The binder covers a patch on the FAD-binding FR-type domain of zebrafish (Danio rerio) NADH-cytochrome b5 reductase 2, where strands carrying hydrophobic and acidic side chains meet the adjoining loops. It is an antibody Fv, and its residues are marked VH or VL and numbered sequentially along each chain. All structures and effects on binding described here come from computation, and none has been measured.

Target sequence: SVKYPLPLIEKEEINHDTKRFRFGLPSSSHVLGLPIGQHIYLSAKVNGSLVVRAYTPVSSDQDQGYVDLVVKVYYKNTHPSYPDGGKMSQYLDNMKIGDTIDFRGPNGLLVYN

Starting design: VH: QVQLQESGPGLVKPSETLSLTCTVSGFSVSGADWHWVRQAPGKGLEWLGVIHKDESTNYNTPFTSRLTISVDTSKNQFSLKLSSVTAADTAVYYCAREGDAYFDHWGQGTLVTVSS VL: EIVLTQSPDFQSVTPKEKVTITCRASQSILLNLHWYQQKPDQSPKLLIKHAYFLISGIPSRFSGSGSGTDFTLTINSLEAEDAATYYCQQNTPTSSTFGQGTKLEIK

Computed backbone of the complex, before any changes:
């Protein structure tokens, strides 16, 4: 499948451990094109290993030029089920504005309007 | 409502240190990255440097030996010191708050003249 | 270092005309390009963030486009109050760059 490196353009705190991450699409005329009820995959190298996680965006195809994810960040030593924290959620939390992460999804992701 | 206001002496003698303070109201200085930008009369905007939430700093290359940016959380302020000034440092100095990589709030600016 | 080059440096324009200002980056900055308006004796005012996202409260006659290295600010029907100097800006965690500015005057 095709991967799309998309830049982080906003981080917004929702509450103490949950943030909205906004990623820019290739142009203002693009939409994500993800069918309702489906998910995208993010992939990143974390400590030398590939980590892949699925997310359902909170934005829709009415939101041209961007895609939004709401993610609970699992920090080290704050959740009994995740003593090292969540690999992808902490990776997202540590991204700087302008950094890219690879998006993958069903065929036909990223539709030019 | 977030507001930024620069303050400090408007006249500084050559070779001395230019010292300015930006007072932040309506927002905690510890909650954002803060920038200094200057504009010489009739010229464009020149970025000077940033102090990050963790108090680390990055300075524009020509200023690395002369510039210090610091924060005082008890007064909700951040400051600029530029040493060994010359007439070329005469400019309007702006403080600014960084949003997501863009500067979403600016002070009104303060003119600093370097002259004997 | 990333250099931003604006074009034109100066433009004399008639009200209600469409105005286009360009900004070219020396290397790809993806969408990390922001536009500011500065009127005489005033601080800069953010108009557009991340290439094409209009700031709340800015009139809809302003728009932005582009990605990578070539970016455009458009004023679709110029008003007299739009006479100002316009700057593009890129910002990374360690450095920031402004274009040299584009001054718009009313004919």
């Amino acid at each position: 499948s095709v991967k799309y490196p998309l830049p982080l353009i906003e981080k917004e705190e929702i509450n103490h451990d949950t943030k909205r991450f906004r990623f820019g699409l290739p142009s203002s005329s693009h939409v994500l094109g993800l069918p309702i009820g489906q998910h995208i995959y993010l992939s990143a190298k974390v400590n030398g290993s590939l980590v892949v996680r699925a997310y359902t965006p909170v934005s829709s195809d009415q939101d041209q030029g961007y895609v939004d994810l709401v993610v609970k960040v699992y920090y080290k030593n704050t959740h009994p089920s995740y003593p090292d924290g969540g690999k992808m959620s902490q990776y997202l939390d540590n991204m700087k504005i302008g950094d890219t992460i690879d998006f993958r999804g069903p065929n036909g992701l990223l539709v030019y309007n | 409502q977030v507001q930024l206001q620069e303050s400090g002496p408007g006249l500084v003698k050559p070779s001395e240190t230019l010292s300015l303070t930006c007072t932040v109201s309506g927002f905690s200085v510890s909650g954002a990255d803060w920038h200094w930008v200057r504009q010489a009369p009739g010229k464009g905007l020149e970025w000077l440097g940033v102090i990050h939430k963790d108090e680390s700093t990055n300075y524009n290359t020509p200023f690395t030996s002369r510039l210090t940016i610091s924060v005082d959380t008890s007064k909700n302020q951040f400051s600029l010191k530029l040493s060994s000034v010359t007439a070329a440092d005469t400019a309007v100095y702006y403080c600014a708050r960084e949003g997501d990589a863009y500067f979403d709030h600016w002070g009104q600016g303060t003119l600093v003249t370097v002259s004997s | 270092e990333i250099v931003l080059t604006q074009s034109p440096d100066f433009q004399s324009v008639t009200p209600k005309e469409k105005v286009t200002i360009t900004c070219r980056a020396s290397q790809s900055i993806l969408l990390n390009l922001h536009w500011y308006q500065q009127k005489p004796d005033q601080s800069p005012k953010l108009l557009i963030k991340h290439a094409y996202f209009l700031i709340s409260g800015i009139p809809s006659r302003f728009s932005g486009s582009g990605s990578g290295t070539d970016f455009t600010l458009t004023i679709n029907s110029l008003e007299a109050e739009d006479a100002a100097t316009y700057y593009c800006q890129q910002n990374t965690p360690t450095s920031s760059t402004f274009g040299q500015g584009t001054k718009l005057e009313i004919k």

In the starting model, VL L30 and L31 rest against target P7, and VL L31 also reaches G24. VL H50 and F53 meet target I9, while VL Y52 lies along the loop containing target S27 and S28. VL K49 forms a salt bridge with target E10, and VH D100 and A101 sit against target I97. Each design is compared with the parent sequence, meaning the best one up to that point.

The first design carries VL N32M, in CDR-L1, and is predicted to strengthen binding. The asparagine only grazes target I97 and G98, whereas methionine settles against both. A longer, nonpolar side chain probably suits this hydrophobic spot, even though VL H50 loses its hydrogen bond to the backbone of target I9. The swap enters the parent sequence.

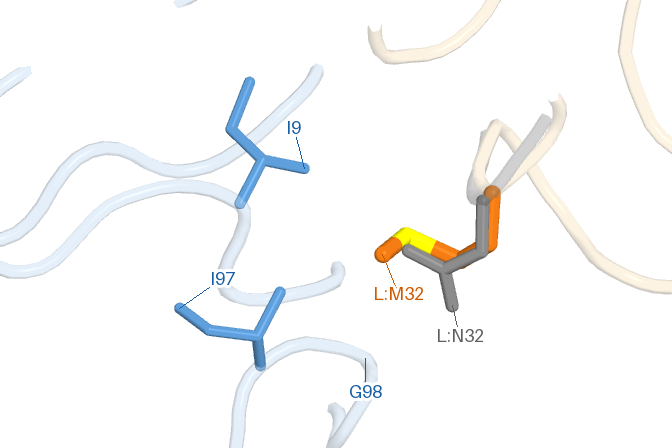
VL N32M beside target I9, I97 and G98, with the old side chain in gray, the new one in orange and target residues in blue. Throughout, dashed lines are the polar contacts of just the one model drawn; the text counts only contacts that most of the models share.

Combining VL L31M with VL H50W is predicted to weaken binding greatly. In the parent, the leucine contacts target G24 and the histidine, in CDR-L2, contacts target I9. The variant cannot be placed reliably on the target, so its contacts are unknown. Tryptophan may be too bulky beside I9, but the effects of the two swaps cannot be separated.

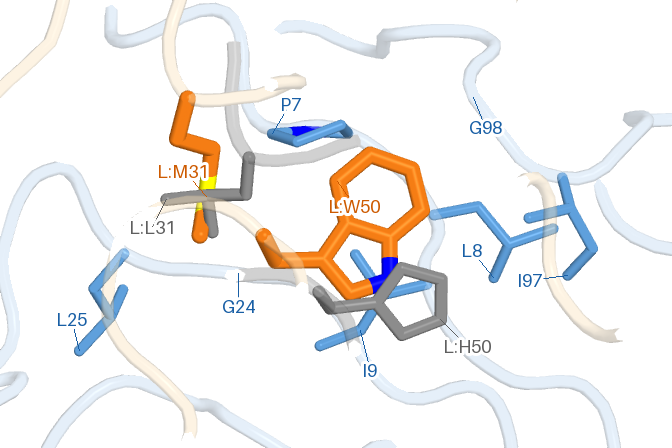
VL L31M and H50W among target residues including P7, I9, G24 and I97.

VH D100V with VL Y52S is also predicted to weaken binding sharply. Valine removes a negative charge in CDR-H3 that lies close to target E10. Serine gives up a tyrosine that lies against target S27, S28 and G65 and hydrogen bonds to the backbone of L25, S27 and G65. No dependable model of the complex emerges, and loss of the ring is a plausible cause that this pair alone cannot establish.

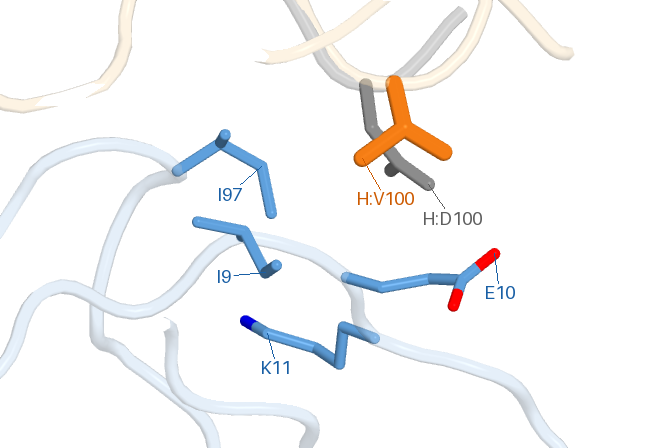
VH D100V, laid onto the parent's pose, near target I9, E10, K11 and I97.

On its own, the CDR-L2 swap VL F53V is predicted to weaken binding by a wide margin. Phenylalanine spans target I9 and Y66, and with valine the binding mode becomes uncertain. Both side chains are hydrophobic, which suggests that this position also needs the reach or flat face of the ring.

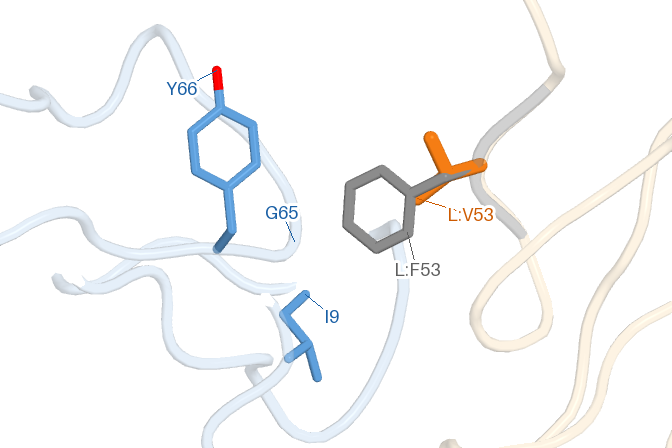
VL F53V, superimposed on the parent's pose, with target I9, G65 and Y66.

The next design pairs VL L30W with VL Y52M and is predicted to weaken binding severely. It replaces the leucine on target P7 and the tyrosine on the S27 loop, and it yields no trustworthy pose. Crowding by tryptophan or a poorer fit of flexible methionine against the loop could each be responsible.

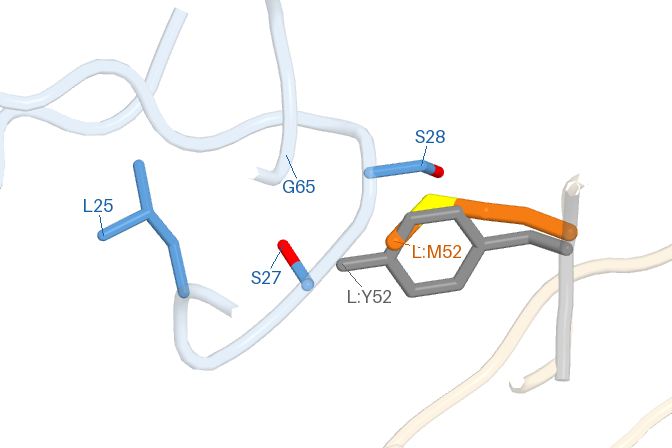
VL Y52M beside target L25, S27, S28 and G65.

Together, VL L30I and VL L31T are predicted to weaken binding substantially. Isoleucine keeps the contact with target P7, but threonine leaves G24 and only brushes P7. VL Y52 also loses its hydrogen bond to the backbone of target S27, while VL H50 regains its bond to I9. The shorter, more polar threonine may leave this surface poorly covered, although either branched side chain could disturb CDR-L1.

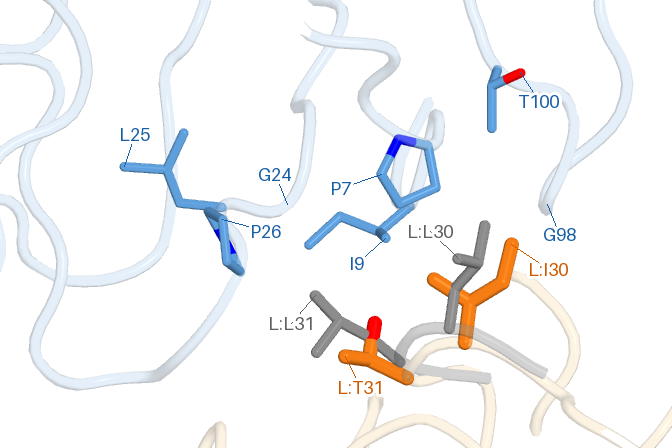
VL L30I and L31T with nearby target residues, including P7, I9, G24 and P26.

In CDR-H3, VH D100H plus VH A101I is predicted to weaken binding greatly. Both parent residues touch target I97, and the aspartate also meets E10. The variant has no reliable placement. Two larger side chains may exceed the room between this loop and the target.

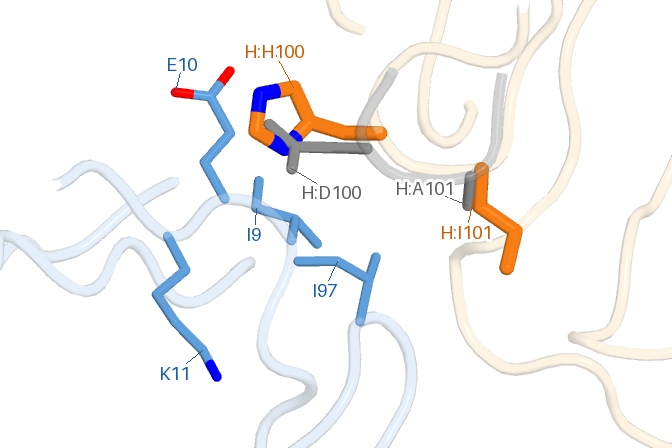
VH D100H and A101I facing target I9, E10, K11 and I97.

Much weaker binding is likewise predicted for VH D100Y with VL Y52Q. This design puts a large ring where aspartate meets target E10 and I97, and removes the ring that lies on the S27 loop. Glutamine can form hydrogen bonds but lacks a broad aromatic face. The modelled complex is too uncertain to show which change matters.

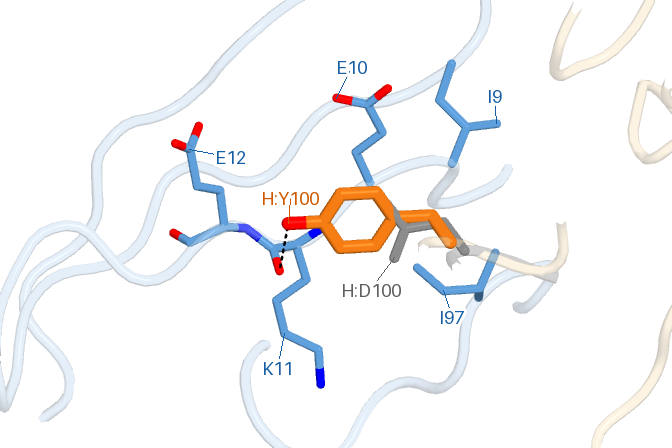
VH D100Y near target I9, E10, K11, E12 and I97.

When VH D100V is joined by VH A101W, the pair is predicted to weaken binding sharply. Again the Fv finds no convincing position on the target. Any benefit of removing the charge near target E10 is apparently outweighed, perhaps because tryptophan cannot fit where alanine meets I97. Neither swap is tested alone.

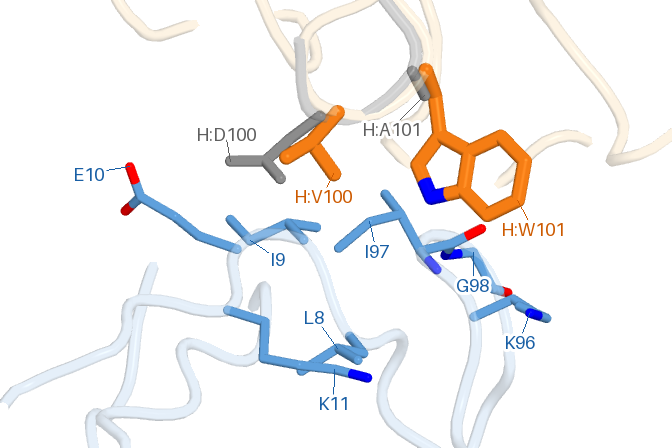
VH D100V and A101W, laid onto the parent's pose, with target residues including E10, K96, I97 and G98.

The single swap VH G99K is predicted to strengthen binding. Neither glycine nor lysine holds a consistent contact with the target in this comparison, so contacts do not explain the gain. A positive charge may complement the acidic region around target E10 and E12, or replacing glycine may stiffen CDR-H3. The parent sequence now carries VH K99 and VL M32.

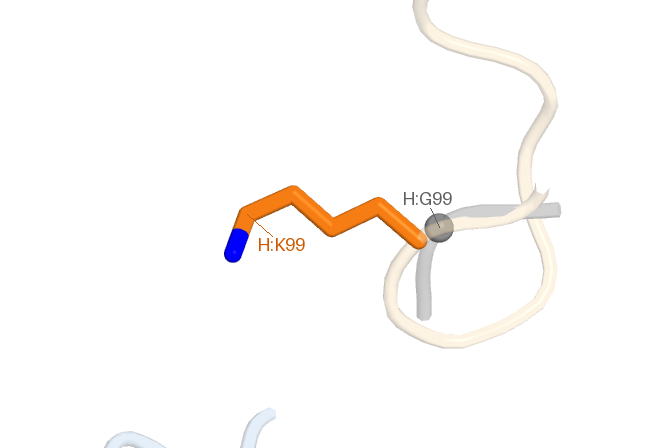
VH G99K, with no target residue close enough to be drawn.

A design with VL Y52H and VL F53M is predicted to weaken binding. Histidine still lies against target S27, S28 and G65 and keeps the backbone hydrogen bond to L25, but loses the one to G65. Methionine maintains contact with target I9 and Y66, and VL L31 picks up P7 and P26. The missing bond or a looser fit without the phenyl ring may account for the decline.

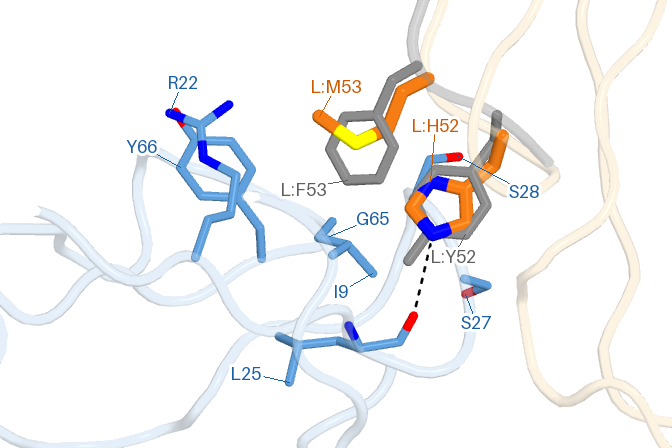
VL Y52H and F53M with target residues including I9, L25, S27, G65 and Y66.

VL H50Y alone is predicted to weaken binding greatly. Tyrosine retains the histidine's contact with target I9, adds a hydrogen bond to its backbone and reaches I97. These contacts look favorable and do not explain the result. The larger ring may carry a cost in strain or in burial of its hydroxyl group.

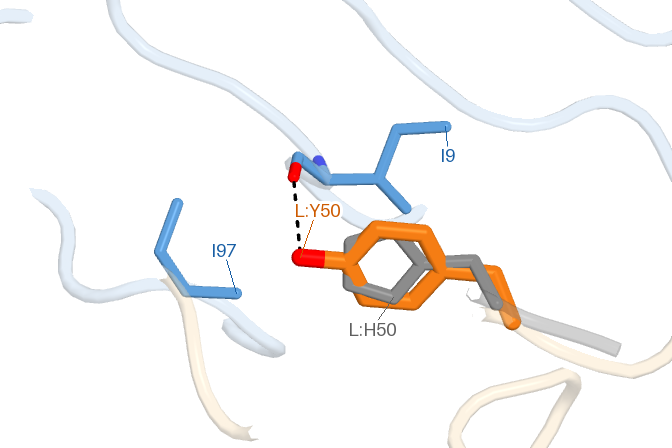
VL H50Y next to target I9 and I97.

Introducing VH Y102W alongside VL F53I is predicted to weaken binding severely. The CDR-H3 tyrosine only skims target E10 in the parent, whereas the phenylalanine covers I9 and Y66. The variant's pose is unresolved. Its resemblance to VL F53V suggests that a branched aliphatic side chain is a poor substitute for the ring, though the tryptophan may contribute.

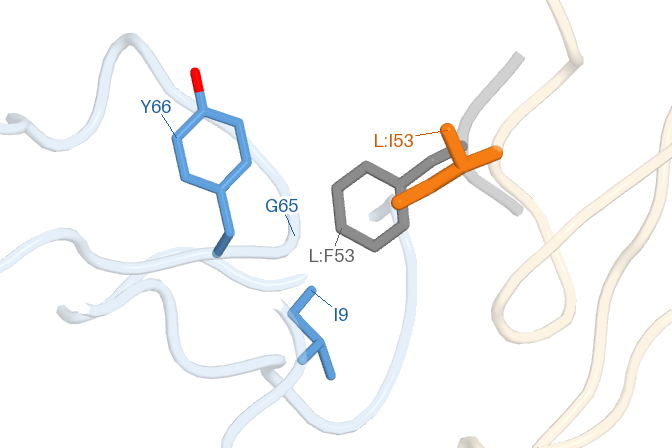
VL F53I beside target I9, G65 and Y66.

Pairing VH D100N with VL M32N is predicted to strengthen binding. VH N100 preserves the contacts with target E10 and I97, removes the like charge near E10, and hydrogen bonds to E12 and the backbone of K11. VL position 32 returns to its starting asparagine and gives up target I97 and G98. Meanwhile, VL L31 gains contact with target I9, and VL H50 recovers its hydrogen bond to that residue's backbone. A neutral amide at the acidic patch is a likely source of the gain, but the swaps are not tested separately in this parent. Both are carried forward.

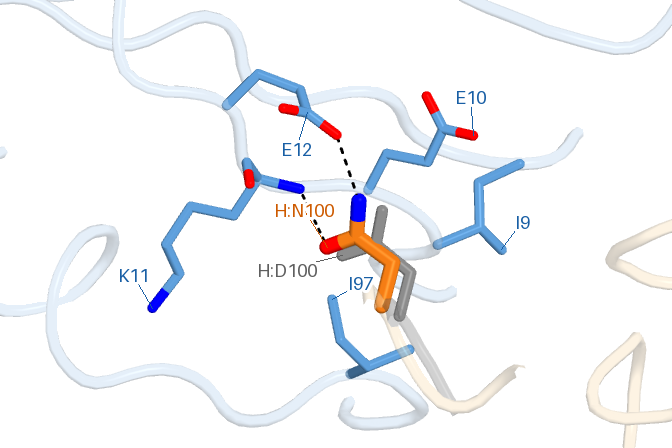
VH D100N with target I9, E10, K11, E12 and I97.

VL Y52W is predicted to leave binding about the same. Tryptophan covers target S27, S28 and G65 as tyrosine does, but lacks the backbone hydrogen bonds to L25 and G65. Its broader face may compensate, which suggests that those bonds are dispensable when a large ring covers the site. The parent sequence keeps tyrosine.

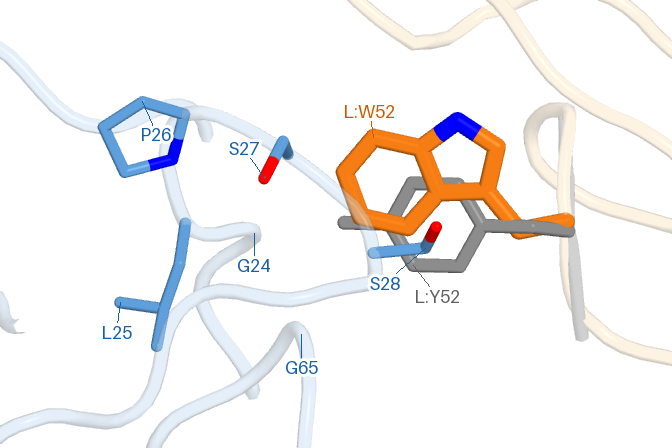
VL Y52W beside target G24 through S28 and G65.

At the same position, VL Y52S is predicted to weaken binding greatly, and the parent sequence is retained. Serine makes only a glancing contact with target S28, losing the tyrosine's packing and hydrogen bonds. Because this swap is so costly alone, it could account for the earlier result with VH D100V, leaving the effect of that valine undetermined.

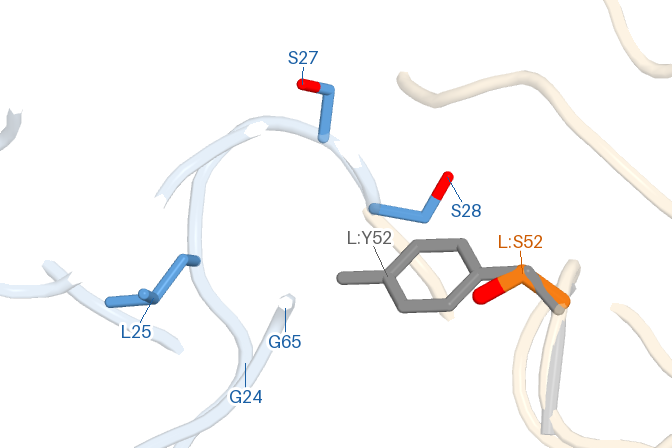
VL Y52S near target G24, L25, S27, S28 and G65.

The best design overall is the one produced by VH D100N with VL M32N: VH: QVQLQESGPGLVKPSETLSLTCTVSGFSVSGADWHWVRQAPGKGLEWLGVIHKDESTNYNTPFTSRLTISVDTSKNQFSLKLSSVTAADTAVYYCAREKNAYFDHWGQGTLVTVSS VL: EIVLTQSPDFQSVTPKEKVTITCRASQSILLNLHWYQQKPDQSPKLLIKHAYFLISGIPSRFSGSGSGTDFTLTINSLEAEDAATYYCQQNTPTSSTFGQGTKLEIK

It differs from the start only by VH G99K and VH D100N, since VL position 32 has reverted. It is predicted to bind much more strongly than the starting design, and its interface is modelled with confidence. In this model VH K99 forms a salt bridge with target E12, a contact not seen when the lysine first appears beside VH D100.

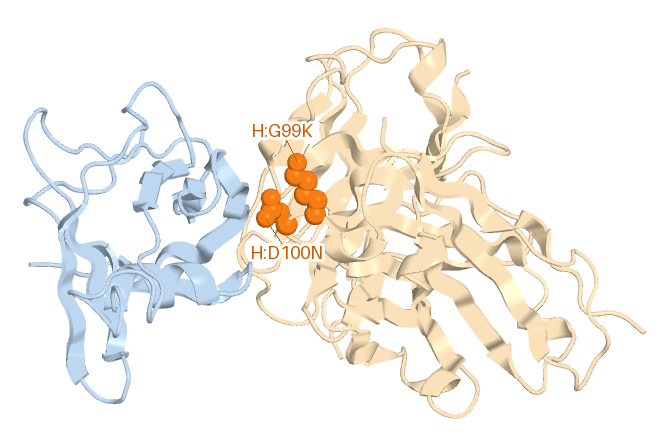
The whole final complex, with the target in pale blue, the binder in pale orange and side chains that differ from the start as orange spheres.

For this target, the predictions favor a binder that complements the acidic patch while keeping a close fit over the neighboring hydrophobic surface. Near target E10 and E12, that means positive charges at VH 99 and VL 49 and a compact, neutral hydrogen bonding residue, asparagine, at VH 100. The target loops at S27, S28 and G65 call for a large aromatic at VL 52, either tyrosine or tryptophan. Target I9 is best served by histidine at VL 50 and phenylalanine at VL 53, which also covers Y66. Leucines at VL 30 and 31 and alanine at VH 101 complete the interface, although their alternatives appear only in paired swaps. Methionine at VL 32 is favored in the starting background but absent from the best design. The predictions argue against serine at VL 52, branched aliphatic residues at VL 53 and larger rings at VL 50, and more tentatively against a negative charge at VH 100 or added bulk across VH 100 and 101.